Design review of a minibinder against an RloB domain-containing protein

The target is an RloB domain-containing protein from Pseudonocardiaceae: MGRYPSCSRTDSPKQSGALMARRENSQSRREGRDQKIRPGHVLIVCGAEATEIDYLSGFKEKHRARIKLKGKVDSPENLVMYAKRIFSPDEFDAVWCVVDVDHFDIGAAERAAQRAGVELAVSNPCFEVWLLLHFTEHRAYVTDGKAACALVARHVPGYDKTKLDYAQFHAGVEKAVQRAKALEPGNPSTGVWRLVEAVLRR

Starting binder: QSLRASPELRAQAEAIIRELLEKYPDDGVRDIRREFLKRAKALGYSEEDRKLMLKVEYGYMGKYVAERYKKYYGDNVEFEYDPNFQ

Co-folded model of the target and the binder:
Amino acid sequence: MGRYPSCSRTDSPKQSGALMARRENSQSRREGRDQKIRPGHVLIVCGAEATEIDYLSGFKEKHRARIKLKGKVDSPENLVMYAKRIFSPDEFDAVWCVVDVDHFDIGAAERAAQRAGVELAVSNPCFEVWLLLHFTEHRAYVTDGKAACALVARHVPGYDKTKLDYAQFHAGVEKAVQRAKALEPGNPSTGVWRLVEAVLRR
Amino acid sequence: QSLRASPELRAQAEAIIRELLEKYPDDGVRDIRREFLKRAKALGYSEEDRKLMLKVEYGYMGKYVAERYKKYYGDNVEFEYDPNFQ
């Protein structure tokens, strides 16, 4: 691993707002090169589950993404407040919290995030919904994290939530994004696709 | 205003957490929290007390995870906790 990843992998523009973005970009490109050589990091705060940490660490490494990953055991709302407190525009371009609905009171966290300018990646009921979508569509209700883990285990030989191997998920990331976008709000759903797109489009 | 667990309620919550961590040393934060809430409900704690106990559980697990995961992940991930979490 180099001291920092090459920037060539983070910028995969999908949008076709070419008129405004292209014109503005020709002027900004020259000044951007004089300002900061690289985009800042994306700050990601999660609830310190081994599953999320292993996934996001592997994602960061495999994509050479400019992510700063922090784990903190707290309620979703308090993770948002923490993320806001440590956000520095000199270091970070964006700040995300990865949270599960299982943590109760997700509405308060959503309102706090909106007020604070913190992005939320909410998984309902839990992060394992995002993992499952790497392998299959799934629209049926998911009772809890145990049920979600069992579903993931059907697709991942030797699945161990305490020692997740990101390599087993890497090939499925693009399909997971597509499948997550197709889910309606509620159970099951996941907003982690928004985080993934935000990071990969840099 | 009872925004924090009393010393007695805090001690009771911590005892439950220690018992669960001893019994399930490989369980993650989410699994331990689920068992903690289930145990507190089964022991008859009120909804109000269980909310205070949950704050204690968050603080305890934060320190526990930060100490354990620092050894495992090294400098790849930074962990934060509030040592005075109530």
């Amino acid at each position: 691993m180099g001291r920092y990843p090459s920037c060539s992998r983070t910028d995969s523009p999908k949008q076709s707002g070419a008129l405004m973005a292209r014109r503005e970009n020709s002027q900004s490109r020259r000044e951007g090169r004089d300002q900061k050589i690289r985009p800042g990091h994306v700050l990601i705060v999660c609830g310190a589950e081994a599953t999320e940490i292993d996934y996001l660490s592997g994602f960061k490494e495999k994509h050479r993404a400019r992510i700063k990953l922090k784990g903190k055991v707290d309620s979703p709302e308090n993770l948002v407040m923490y993320a806001k407190r440590i956000f520095s525009p000199d270091e970070f371009d964006a700040v995300w919290c990865v949270v599960d609905v299982d943590h109760f009171d997700i509405g308060a966290a959503e309102r706090a995030a909106q007020r604070a300018g913190v992005e939320l990646a909410v998984s309902n009921p839990c992060f394992e919904v995002w993992l499952l979508l790497h392998f299959t569509e799934h629209r049926a209700y998911v009772t809890d994290g145990k049920a979600a883990c069992a579903l993931v285990a059907r697709h991942v030989p030797g699945y161990d939530k305490t020692k997740l191997d990101y390599a087993q998920f890497h090939a499925g990331v693009e399909k997971a994004v597509q499948r997550a976008k197709a889910l309606e709000p509620g159970n099951p759903s996941t907003g982690v696709w928004r985080l993934v797109e935000a990071v990969l489009r840099r | 205003q009872s925004l924090r667990a009393s010393p007695e309620l805090r001690a009771q919550a911590e005892a439950i957490i220690r018992e669960l961590l001893e019994k399930y040393p490989d369980d993650g934060v989410r699994d331990i929290r689920r068992e903690f809430l289930k145990r507190a409900k089964a022991l008859g704690y009120s909804e109000e007390d269980r909310k205070l106990m949950l704050k204690v559980e968050y603080g305890y697990m934060g320190k526990y995870v930060a100490e354990r995961y620092k050894k495992y992940y090294g400098d790849n991930v930074e962990f934060e906790y509030d040592p005075n979490f109530q």

All structures and binding outcomes here are computed predictions, and none has been checked by experiment.

The first mutant of the starting binder, V77E+E78W, is predicted to be tolerated, with no gain, so the parent stays. Binder Val77 had packed against target Ile53 and Leu69, and binder Glu78 had formed salt bridges with target Lys68 and Lys70. The pose shifts and the new Trp78 takes over the valine's packing, which may help offset the lost bridges.

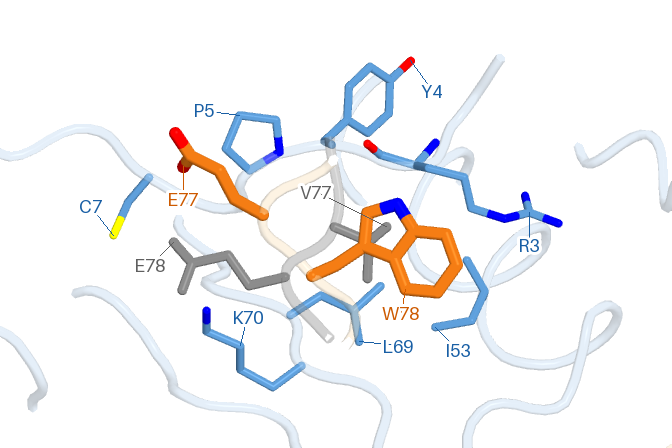
V77E+E78W, with old side chains in gray, new ones in orange, and target residues including Arg3, Ile53, Leu69 and Lys70 in blue. These views use one predicted model apiece and draw its polar contacts as dashes; the text counts only contacts that most of the models share.

D31N+E78Q is predicted to bind more weakly. Binder Asn31 loses the aspartate's salt bridge to target Lys161, binder Gln78 trades the glutamate's bridges for a hydrogen bond to target Lys70, and the pose moves. Charge pairing with these lysines probably helps, though the two swaps cannot be judged separately.

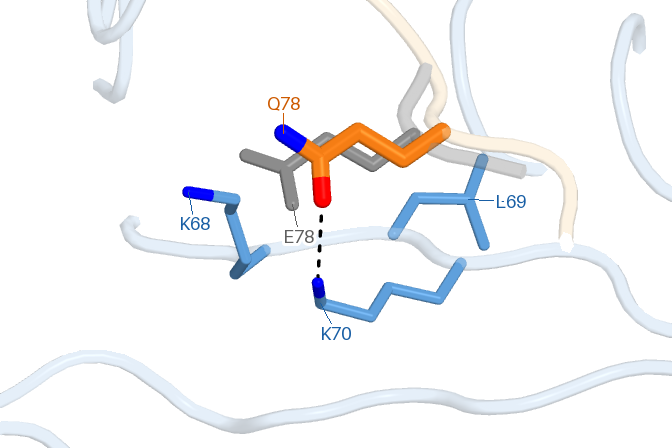
E78Q beside target Lys68, Leu69 and Lys70.

V77G is predicted to be severely damaging. The mutant cannot be placed reliably on the target. Glycine removes the side chain that covered target Ile53 and Leu69, and it may also loosen the loop leading into the binder's strand.

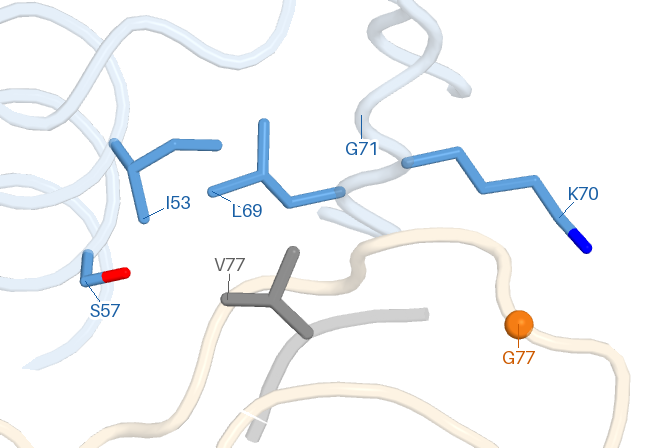
V77G laid onto the parent's pose, with target Ile53, Ser57, Leu69, Lys70 and Gly71.

With F79L, the modelled interaction gets weaker. Binder Phe79 lies across target Ala48 and Gly71, whereas leucine reaches only Gly71. A broad ring plausibly covers these small residues better. Farther away, binder Arg30 also loses its salt bridge to target Glu128.

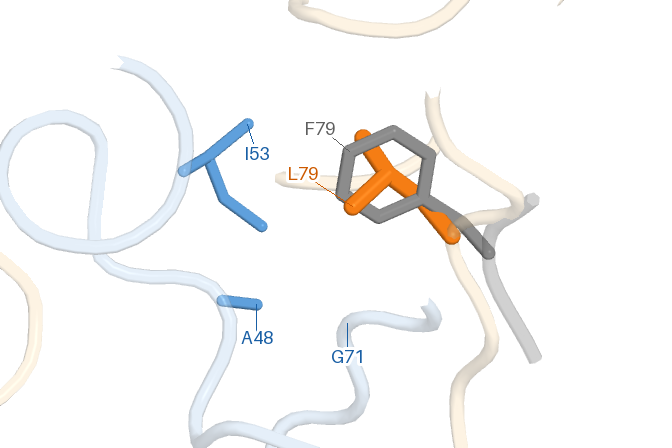
F79L with target Ala48, Ile53 and Gly71.

E78I+F79W is predicted to bind worse than the parent. Binder Trp79 keeps the phenylalanine's contacts and adds target Ile53. Binder Ile78, however, gives up the bridges to target Lys68 and Lys70 and the backbone hydrogen bond to target Leu69. Those losses may outweigh the extra packing, but tryptophan is not tested alone.

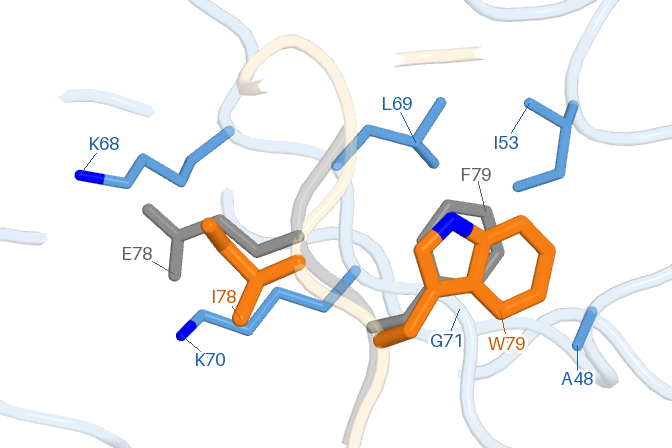
E78I+F79W with target Ala48, Ile53 and Lys68 through Gly71.

The Y69R swap is predicted to be damaging. Binder Tyr69 only grazes target Ala48 and Ala50, while arginine gains a hydrogen bond to the Ala48 backbone. The contacts do not explain the decline.

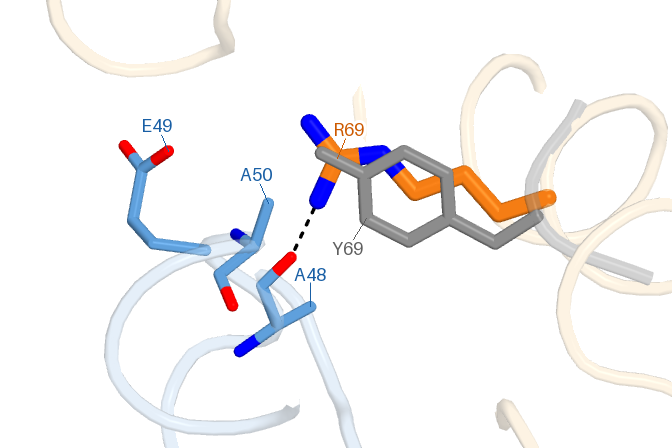
Y69R near target Ala48, Glu49 and Ala50.

V29F+R30P is predicted to bind far worse, and no dependable bound structure emerges. In the parent, binder Val29 and Arg30 both use their backbones to hydrogen-bond to target Glu49, and the arginine pairs with target Asp100 and Glu128. Proline has neither the charge nor a backbone NH, and phenylalanine may crowd the place where valine meets target Val73. Either swap could be responsible.

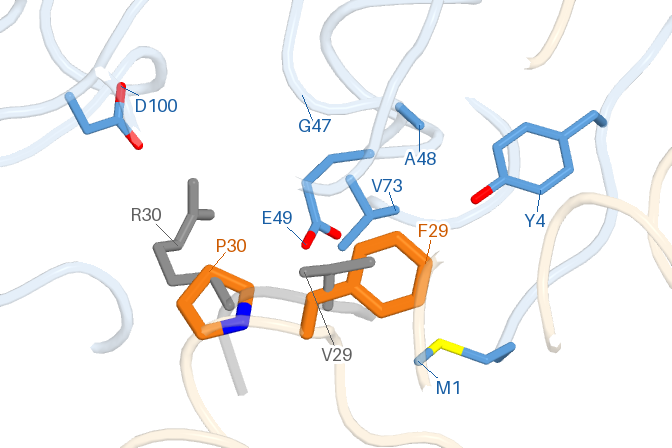
V29F+R30P with target residues including Glu49, Val73 and Asp100.

Y72K is predicted to bind more tightly and becomes the parent. Where binder Tyr72 merely brushed target Lys163, the new lysine forms a salt bridge with target Asp54 and a hydrogen bond to the backbone of target Thr162. A flexible, positive side chain appears to suit this polar spot better than a ring.

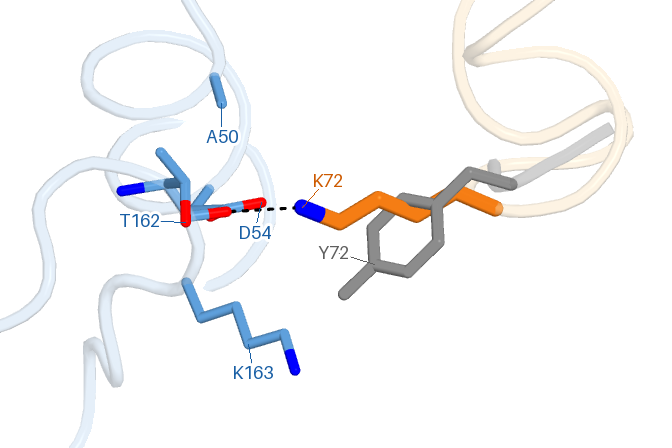
Y72K among target Ala50, Asp54, Thr162 and Lys163.

Adding R34H is predicted to be advantageous, and the swap is carried forward. Binder Arg34 had no lasting contact with the target, but histidine hydrogen-bonds to target Asp102, perhaps because its shorter side chain fits the distance. Neighbouring binder Arg33 now rests against target Phe104, a contact that binder Leu54 gives up.

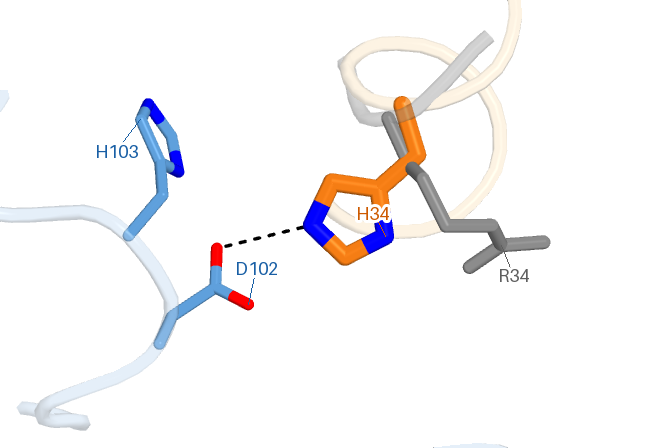
R34H beside target Asp102 and His103.

The modelled interaction gets much weaker with R30Y+L54R. Binder Tyr30 keeps the backbone bond to target Glu49 and finds new contacts with target Phe104 and Asp74, but it cannot replace the salt bridges to target Asp100 and Glu128. Binder Arg33 also loses its bridge to target Asp102. Binder position 54 makes little contact before or after, so the loss of Arg30 is the likelier cause, though it is not isolated.

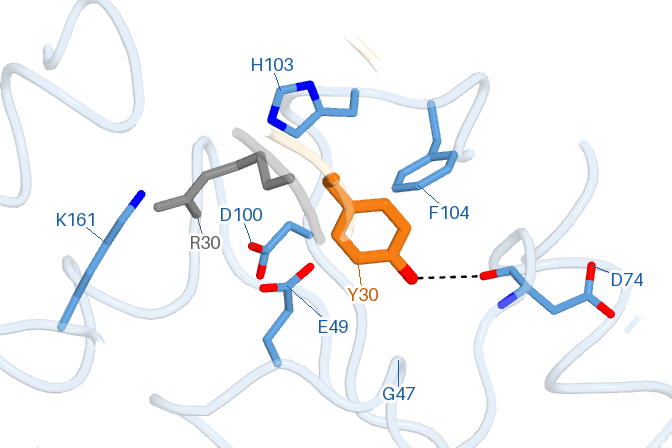
R30Y with target residues including Glu49, Asp74, Asp100 and Phe104.

Y58Q+E78H is predicted to bind more weakly. Binder Gln58 hardly reaches target Val73 and Asp74, which the tyrosine ring had covered. Binder His78 preserves the backbone pairing with target Leu69 and Gly71 but loses the bridges to target Lys68 and Lys70. Both losses may contribute.

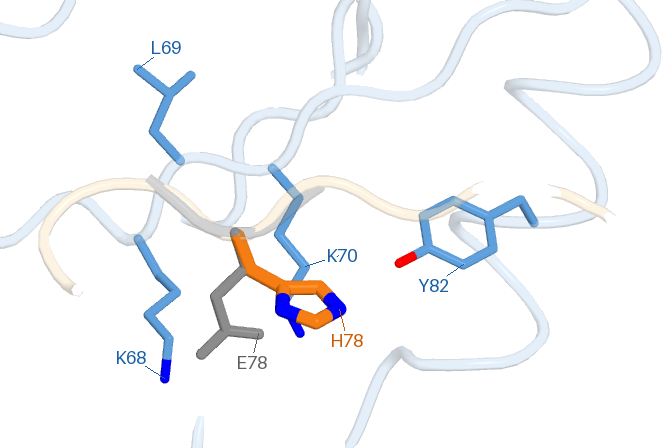
E78H with target Lys68, Leu69, Lys70 and Tyr82.

V29K+N76Y is predicted to be highly damaging. Binder Lys29 gains a salt bridge with target Glu49 but loses the valine's backbone bond to that residue and its packing against target Val73. Binder Arg33 also lets go of target Asp102 and Phe104. Binder Tyr76, like the asparagine before it, only skims the surface, which points tentatively to position 29.

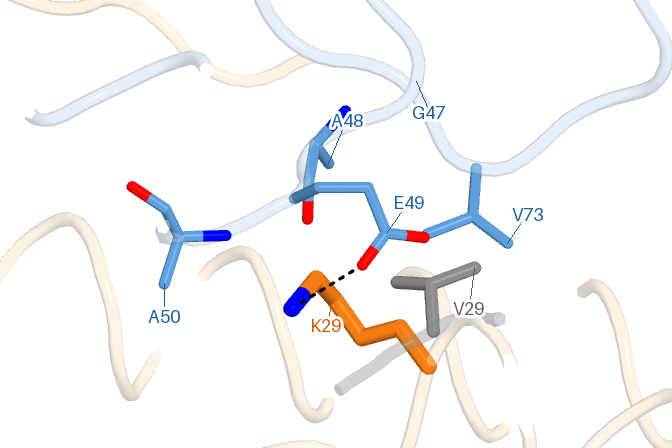
V29K beside target Gly47 through Ala50 and Val73.

Y58F+N76K is predicted to bind better, and both swaps join the parent. Binder Phe58 retains the packing against target Val73 and Asp74 and extends it to target Ser75 and Phe104. Binder Lys76 turns a marginal position into a salt bridge with target Glu61. Each is a plausible source of the gain, and their shares are unknown.

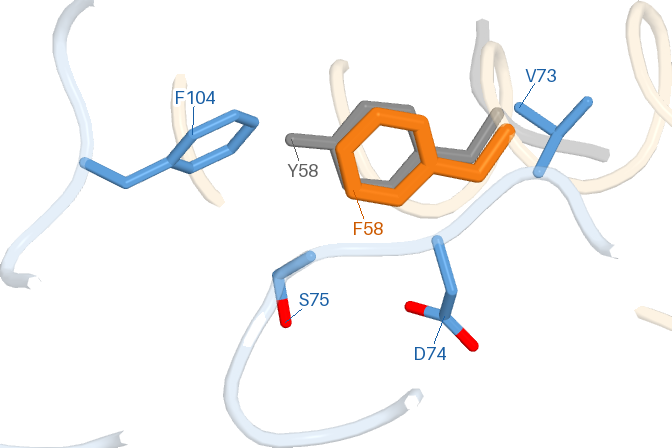
Y58F with target Val73, Asp74, Ser75 and Phe104.

With the reversion H34R, the modelled interaction gets weaker. The arginine again finds no steady partner, so the histidine's hydrogen bond and packing with target Asp102 disappear, as does the bond from binder Arg33 to target His103. This agrees with the forward swap, and histidine stays.

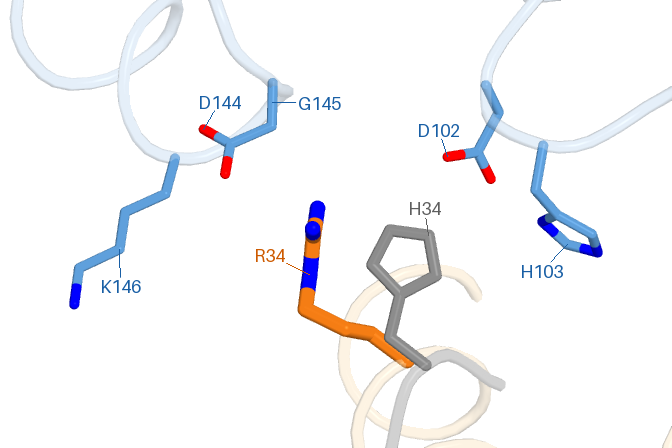
H34R with target residues including Asp102, His103 and Lys146.

Y69M is predicted to bind much more weakly. Binder Met69 packs against target Ala48, Glu49 and Ala50, where the tyrosine made only glancing contact, yet elsewhere binder His34 loses its bond to target Asp102. Since arginine also adds contact here and fares worse, Tyr69 may help shape the binder itself, something the interface contacts cannot confirm.

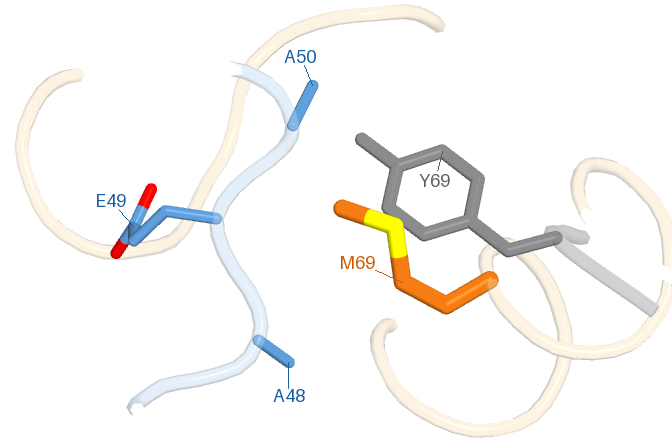
Y69M near target Ala48, Glu49 and Ala50.

The best design carries R34H+Y58F+Y72K+N76K, has a confidently modelled interface, and is predicted to bind far better than the start: QSLRASPELRAQAEAIIRELLEKYPDDGVRDIRHEFLKRAKALGYSEEDRKLMLKVEFGYMGKYVAERYKKKYGDKVEFEYDPNFQ

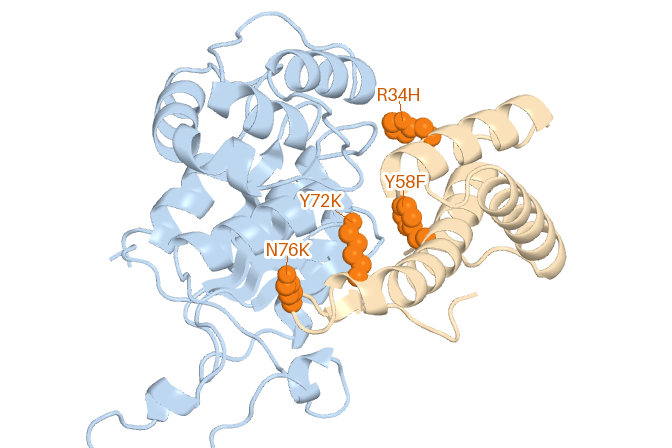
The final complex, with the target pale blue, the binder pale orange and side chains that differ from the start as orange spheres.

The predictions favor a binder whose strand pairs with the target's, through backbone bonds from binder Glu78 to target Leu69 and Gly71 and from binder Glu80 to the same glycine. Around this pairing, they favor a hydrophobic side chain at binder position 77 over target Ile53 and Leu69, an acid at 78 facing target Lys68 and Lys70, and phenylalanine at 79 over target Ala48 and Gly71.

In the binder's second helix, they favor a compact Val29 against target Val73 and a positive Arg30 facing target Asp100 and Glu128, with both backbones bonded to target Glu49. Binder Asp31 pairs with target Lys161, while binder Arg33 and His34 engage the target loop from Asp102 to Phe104. The preference for histidine over arginine at 34 is especially well supported, because it holds in both directions.

Along the binder's third helix and the loop after it, the favored pattern is an aromatic ring at 58 against target Val73, tyrosine at 69, and lysines at 72 and 76. In the final model, binder Lys76 pairs with target Glu61, and binder Lys72 keeps its bond to target Thr162 but no longer bridges to target Asp54. Binder Tyr73 contacts target Ile53 and Asp54 and remains untested.

The predictions argue against glycine at binder position 77, leucine at 79, and arginine or methionine at 69. From paired swaps only, they also discourage disturbing binder Val29 and Arg30, removing the ring at 58, or giving up the charge at 78 without compensating contacts. A new contact alone is a poor guide, since several mutants gain one and are still predicted to bind worse.